Designing a minibinder against transcription activator effector binding protein

The starting design is a minibinder of 66 residues in three helices, which rests mainly its first and second helices against the target, transcription activator effector binding protein. Every structure and outcome here comes from computation, not from measurement.

Target sequence: MEIELKDVRKKQVAYIFHVGSIEELSDLMGEVVGWVMSEGLQITGPPYGIYYSVPSETPPEQMKYEVGIPFIGEVKPEGKVKVKKIPDQTVLSVVHRGPYHEVGPTYAALMDHVMKEGYEVVGAPVEIYLNSPMEFPEIELMTEIQFPVVKKESC

Starting design: GLTKEERAYRLVEAYGRRQIKAFADKPDDEFNEMIRYLRLAMEWVLPGKGAKMIDELVVELAPLRN

Folding the sequences together gives this model.
């Protein structure tokens, strides 16, 4: 498991914010991607999730998260799908290999690295879905987990 | 009218065709990167079928590449 510090360039994303079960993620993602396609916009990267709730502390039906996809094009969203710009970020990143429900140790490894190396987490964790569970068995799933960070400063 | 799946199928086919045509004269690495993202996105719209549809379109539209 290789933890990497890297810069992620700013991007425009289409997304849906949701409060509810993670089991709804696939349907919501299809809705976002379908909207981007219907608007004739160019998809520029893999789909993602941003998780605002801590799963171990949150009932499943109260999870706060968003799902989305980066794109290029001009659009004025008027419905459930929203658009925002995500600024340039520095992230600690690692690729989790395996079922989504087994990500806990990977998150723990990232948090340990944050503490040991003197970083500060400055945003909710991001998961980048690098392949599809409809094409690959769970053991072959690849999910990039990103912690937005800054280096702690001596002041 | 059309079912949700039938609408998704038509959307994937039309969008996929447009994207492949738009990138037809790009270098292989740029084209293949676009195809990778396209295949992945289409699986979320049309689970179990989306990526395969893109592969079929790439074969169909291969003569446009040069």

On the binder's first helix, Leu11, Val12 and Tyr15 gather around target Met37. The second helix runs across the target loops at Thr44 to Pro47 and Leu130 to Glu135, and meets helical target residues including Met29 and Val33. Each candidate is made from the best design so far, called the baseline, and compared with it.

Q: Binder Tyr37, in the second helix, lies against target Thr44, Gly45 and Pro46. What does Tyr37→Gln do?

A: Predicted binding is unchanged, and the baseline stays. Glutamine keeps only the contact with target Gly45, so the ring's wider coverage of this loop seems dispensable.

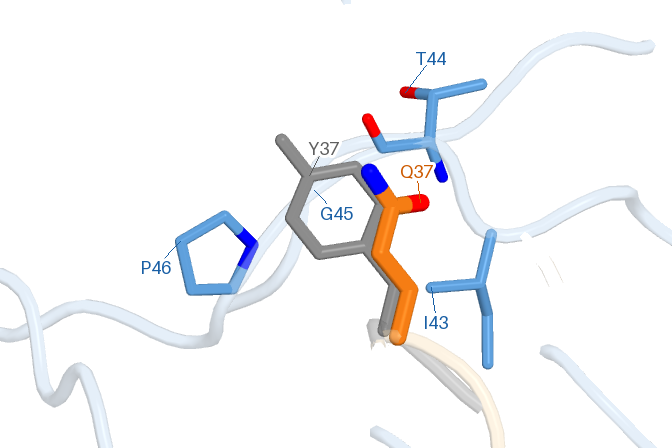
Binder Tyr37→Gln, with the old side chain in gray, the new in orange, and target Ile43 to Pro46 in blue. Each close-up shows one of several predicted models, with close polar atoms joined by dashes; the text goes by what most predictions agree on, which may be fewer bonds.

Q: Binder Tyr15, in the first helix, touches target Met37, Leu41 and Ile43 and hydrogen bonds to the backbone of Leu41 and Ile43. How does Tyr15→His fare?

A: It underperforms in silico and is set aside. Histidine still reaches target Met37 and the Leu41 backbone, but not Ile43. Binder Gln19 and Ala41 pick up that residue, while binder Phe23 leaves target Gln42. The shorter ring probably cannot span the site.

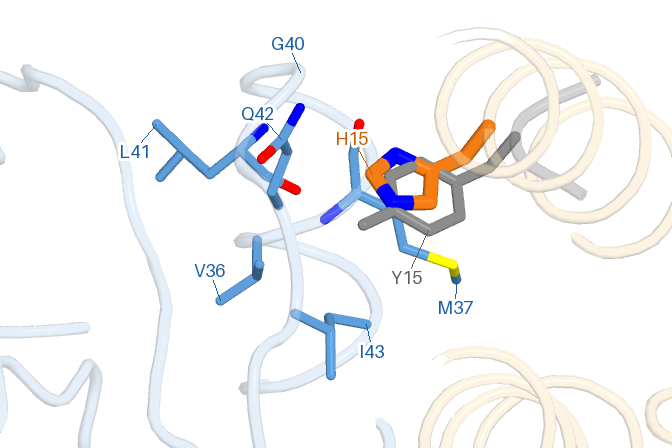
Binder Tyr15→His beside target Met37, Leu41 and Ile43.

Q: Binder Arg18, in the first helix, only grazes target Met37. What follows from Arg18→Leu?

A: The replacement is predicted to be tolerated, but is not kept. Leucine finds no lasting contact, suggesting that a hydrophobic group has little to bury against here.

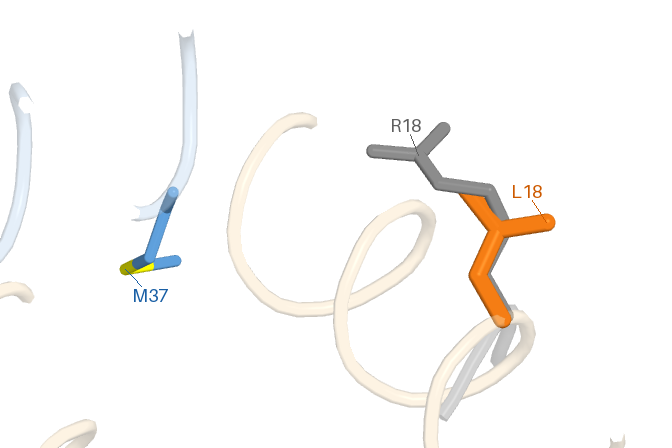
Binder Arg18→Leu near target Met37.

Q: Return to binder Tyr15, with its hold on target Met37, Leu41 and Ile43. What about Tyr15→Val?

A: Predicted affinity falls sharply, so tyrosine stays. The binder can no longer be placed reliably on the target. Valine is short and has no hydroxyl, so it presumably sacrifices both packing and hydrogen bonding.

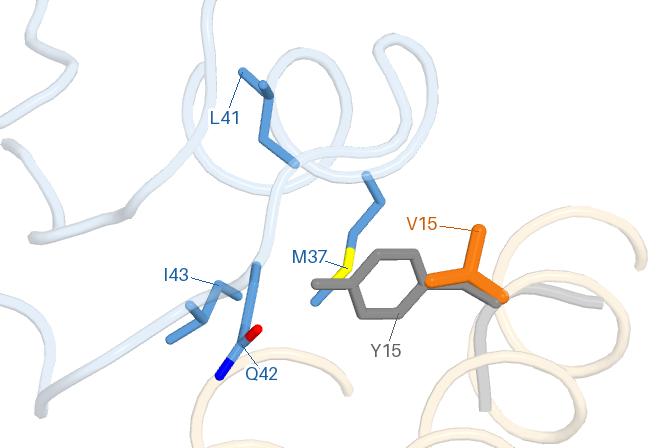
Binder Tyr15→Val with target Met37 and Leu41 to Ile43.

Q: Binder Met34, in the second helix, has no consistent partner on the target. Does Met34→Gln matter?

A: This candidate is expected to be a stronger binder and becomes the baseline. Glutamine hydrogen bonds to the backbone of target Ile43, and binder Trp44 gains contact with target Met134. An amide likely suits the loop's exposed polar groups, to which methionine's side chain cannot donate a hydrogen bond.

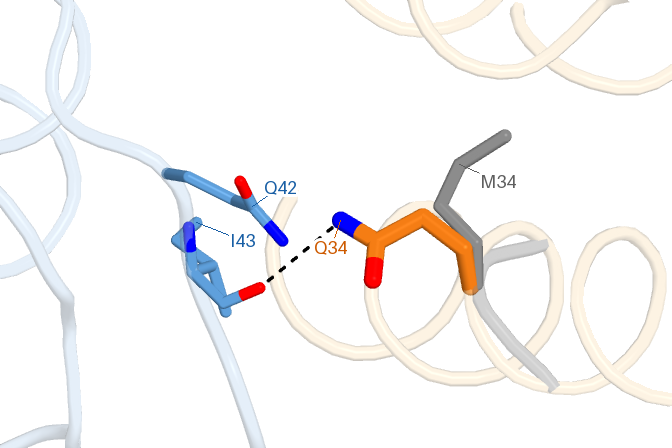
Binder Met34→Gln beside target Gln42 and Ile43.

Q: Binder Phe23, in the first helix, leans on target Gln42. What happens with Phe23→Leu?

A: Predicted affinity holds level, and phenylalanine remains. Leucine hardly reaches target Gln42. At target Ile43, binder Gln34 loses its hydrogen bond while binder Ala41 gains contact, and binder Glu43 now meets target Met134. These shifts may offset each other.

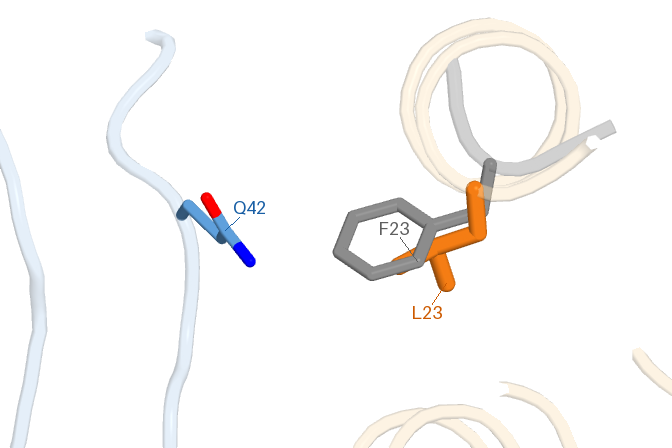
Binder Phe23→Leu next to target Gln42.

Q: Binder Tyr15 still sits against target Met37 and bonds to the backbone of target Leu41 and Ile43. How does Tyr15→Trp compare?

A: It is predicted to be severely damaging and is dropped. No trustworthy bound arrangement emerges. Aromatic character alone appears insufficient, since tryptophan is bulkier and puts its hydrogen bond donor in a different place.

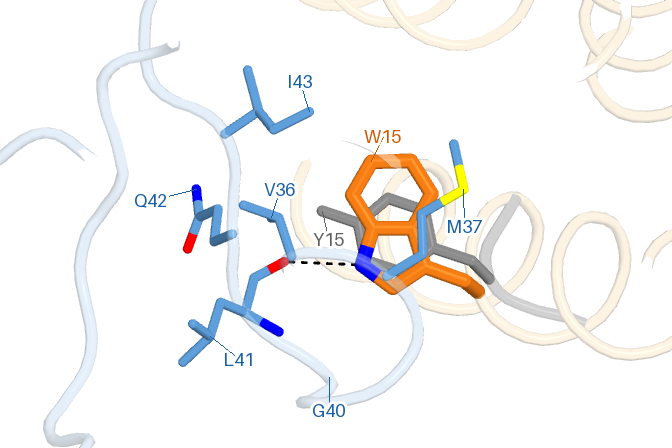
Binder Tyr15→Trp among target Met37 and Gly40 to Ile43.

Q: In this baseline, neither binder Arg18 in the first helix nor binder Lys26 in the following loop keeps contact with the target. What do Arg18→Gln and Lys26→Leu do together?

A: Predicted binding is improved, and both enter the baseline. Gln18 brushes target Gly40, while Leu26 stays off the interface. Binder Gln34 moves its hydrogen bond from target Ile43 to Gln42, and binder Ala41 settles against target Ile43. The fit along this loop may be better, but neither replacement can be credited alone.

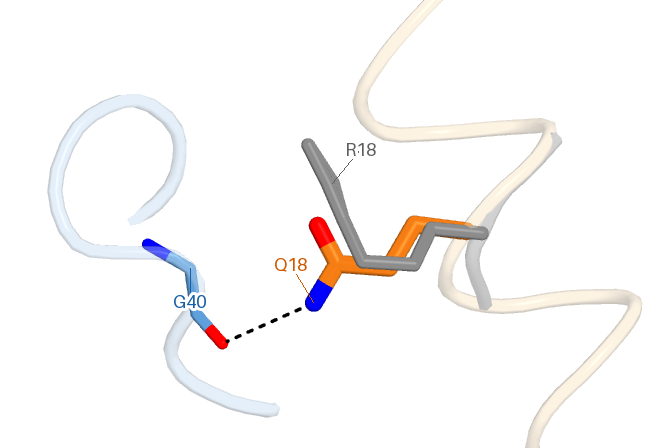
Binder Arg18→Gln near target Gly40.

Q: Binder Gln19, in the first helix, skims the target loop from Gly40 to Ile43. What is the effect of Gln19→Asp?

A: The candidate is expected to be a much weaker binder and is discarded. Aspartate loses touch with the loop, as do binder Phe23, Gln34 and Ala41, although binder Arg36 gains a hydrogen bond to the backbone of target Leu130. A short, negative side chain may sit poorly near the loop's carbonyl oxygens.

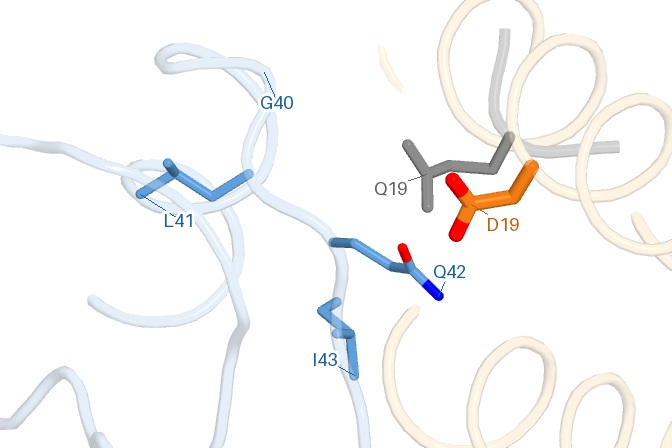
Binder Gln19→Asp alongside target Gly40 to Ile43.

Q: Binder Glu43, in the second helix, touches target Ser132 and Glu135. What comes of reversing its charge with Glu43→Lys?

A: It performs about equally in silico, so glutamate stays. Lysine keeps the same neighbours. Target Glu135 trades its salt bridge with binder Arg39 for a hydrogen bond to the backbone of binder Gly48, and some packing shifts. Any benefit from the opposite charge may be spent in this rearrangement.

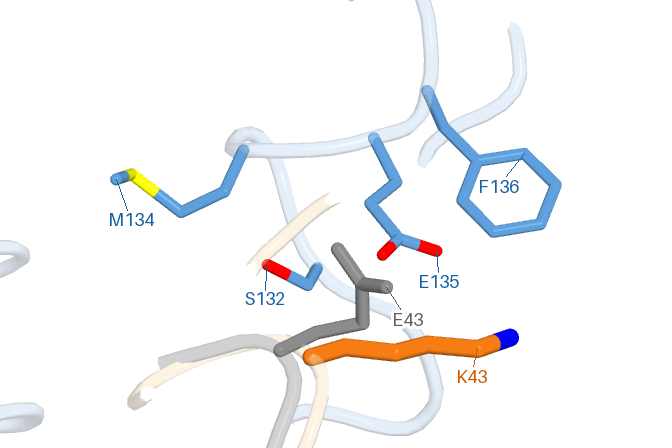
Binder Glu43→Lys with target Ser132, Met134 and Glu135.

Q: Binder Arg39, in the second helix, forms that salt bridge with target Glu135. Where does Arg39→Tyr lead?

A: Predicted binding is essentially unchanged, and the baseline stands. Tyrosine has no stable partner, binder Leu40 and Ala41 lose some packing, and binder Glu43 sits near the like charge of target Glu135. The contacts do not explain why this costs so little.

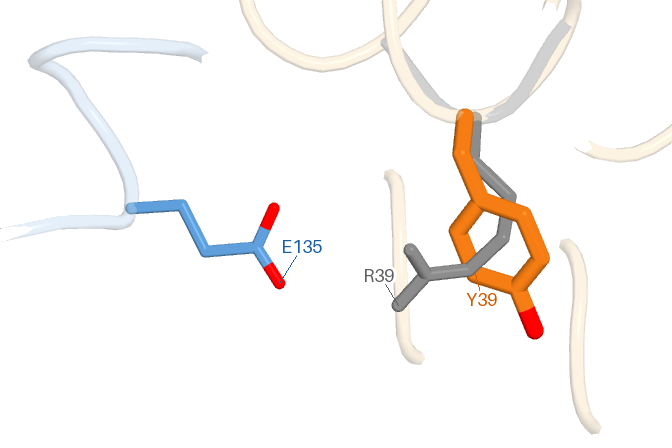
Binder Arg39→Tyr near target Glu135.

Q: Binder Trp44, in the second helix, covers target Leu25, Ser26, Met29, Pro47 and Tyr129. What would you expect of Trp44→Ser?

A: The replacement is predicted to be tolerated, though it is not adopted. Serine touches target Met29 and Val33, and binder Arg36 bonds to the backbone of target Leu130. That bond may compensate, or the large ring may contribute less than its footprint suggests.

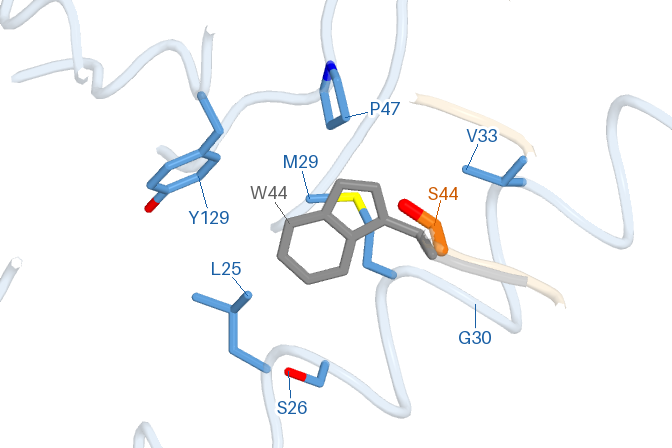
Binder Trp44→Ser facing target Leu25, Ser26, Met29, Val33, Pro47 and Tyr129.

Q: Binder Gln34 now hydrogen bonds to target Gln42. How does Gln34→Ile perform?

A: Predicted binding is greatly reduced, so glutamine is retained. Isoleucine, like the earlier methionine, fails to engage the target. Binder Ala41 leaves target Ile43, while binder Glu43 gains target Met134. The pattern suggests that this position prefers a polar group able to reach the loop.

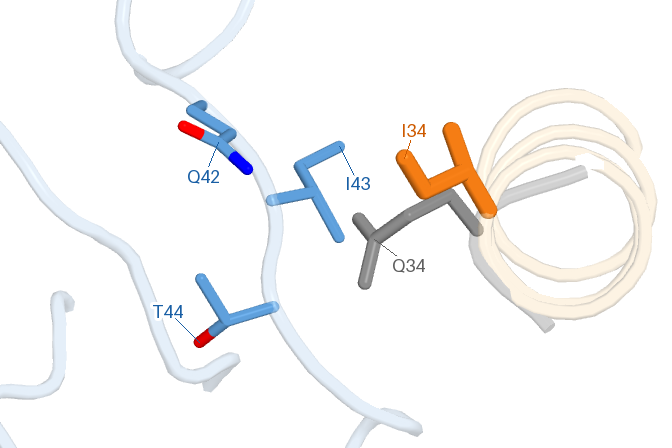
Binder Gln34→Ile beside target Gln42, Ile43 and Thr44.

Q: Binder Tyr15 touches target Met37, Gly40 and Ile43 and keeps its backbone hydrogen bonds, while binder Ala41, in the second helix, also meets target Ile43. What about Tyr15→Glu with Ala41→Glu?

A: The pair underperforms heavily in silico and is rejected. Where the binder would sit is uncertain. Burying negative charges beside hydrophobic residues is probably costly, but the effects of the two replacements cannot be separated.

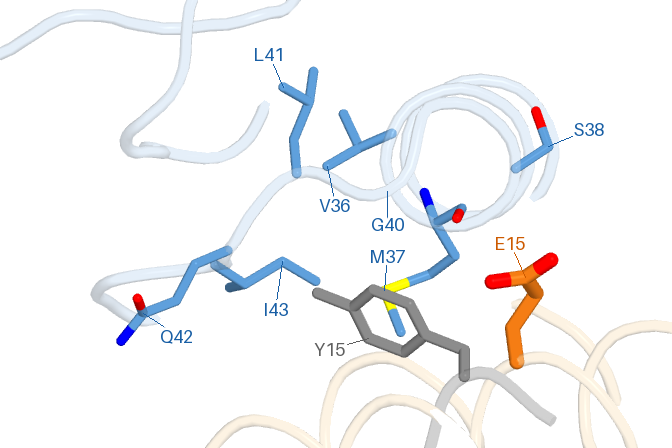
Binder Tyr15→Glu with target Met37 and Gly40 to Ile43.

Q: Consider again binder Arg39, paired with target Glu135. What does Arg39→Lys bring?

A: Predicted affinity falls, and arginine stays. Lysine keeps the positive charge but makes no persistent contact. Tyrosine gave up the same salt bridge without a penalty, so that loss alone cannot account for the result.

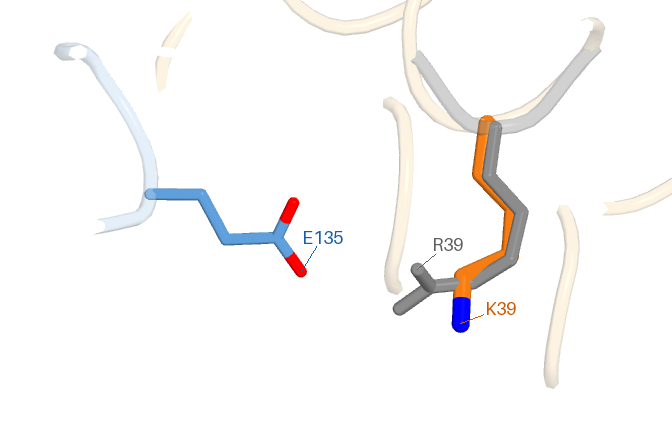
Binder Arg39→Lys near target Glu135.

Q: Binder Val12, in the first helix, rests on target Met37. What changes with Val12→Ile?

A: Predicted affinity stays about the same, and valine remains. Isoleucine touches the same methionine, so its extra carbon apparently adds little useful packing.

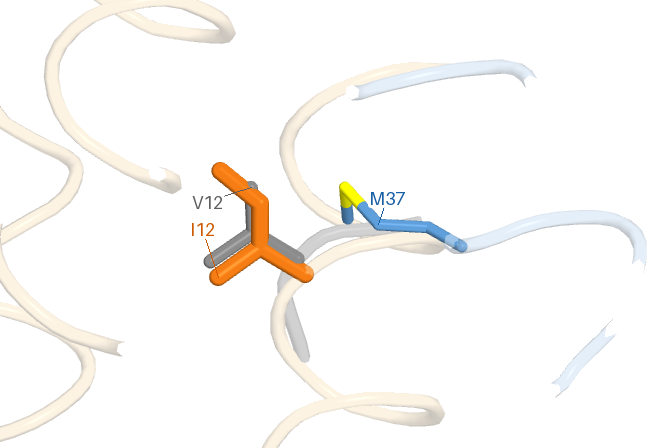
Binder Val12→Ile against target Met37.

Q: Binder Met42 meets target Met37 from the second helix. How does Met42→Ala turn out?

A: It outperforms the baseline in silico by a wide margin and is kept. Alanine makes only glancing contact with target Met37. Binder Glu43 gains target Met134, and binder Ala41 loses target Ile43. Removing a long side chain may relieve crowding, though the contacts alone do not explain so large a gain.

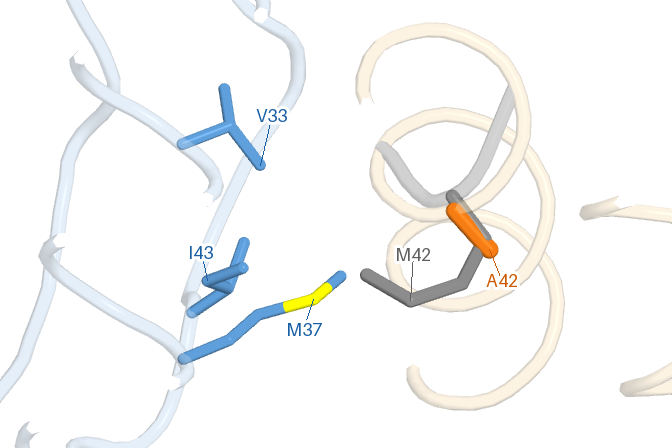
Binder Met42→Ala with target Val33, Met37 and Ile43.

The best design of the series carries Arg18→Gln, Lys26→Leu, Met34→Gln and Met42→Ala. Its interface is modelled with confidence, and it is expected to be a much stronger binder than the start.

Final design: GLTKEERAYRLVEAYGRQQIKAFADLPDDEFNEQIRYLRLAAEWVLPGKGAKMIDELVVELAPLRN

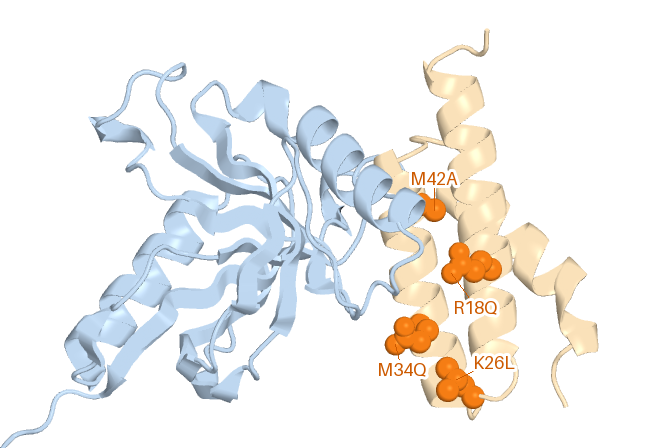
The final complex, with the target in pale blue, the binder in pale orange and side chains that differ from the start as orange spheres.

The predictions favor a binder that satisfies the target loop from Gly40 to Ile43. Binder Tyr15 is central, laying its ring against target Met37 while hydrogen bonding to the loop's backbone. Neutral amides suit the surrounding positions: in the final model, binder Gln18 bonds to the backbone of target Gly40, and binder Gln19 and Gln34 engage target Gln42. Around target Met37, binder Leu11 and Val45 supply hydrophobic packing, and a small alanine is preferred to methionine at binder position 42.

Binder Tyr37, Leu40, Glu43 and Trp44 extend the interface, though positions 37, 43 and 44 each accept a quite different side chain. At binder position 39, the predictions favor arginine or tyrosine over lysine. Above all, they favor keeping tyrosine at binder position 15 and avoiding isoleucine at 34, aspartate at 19, and paired glutamates at 15 and 41.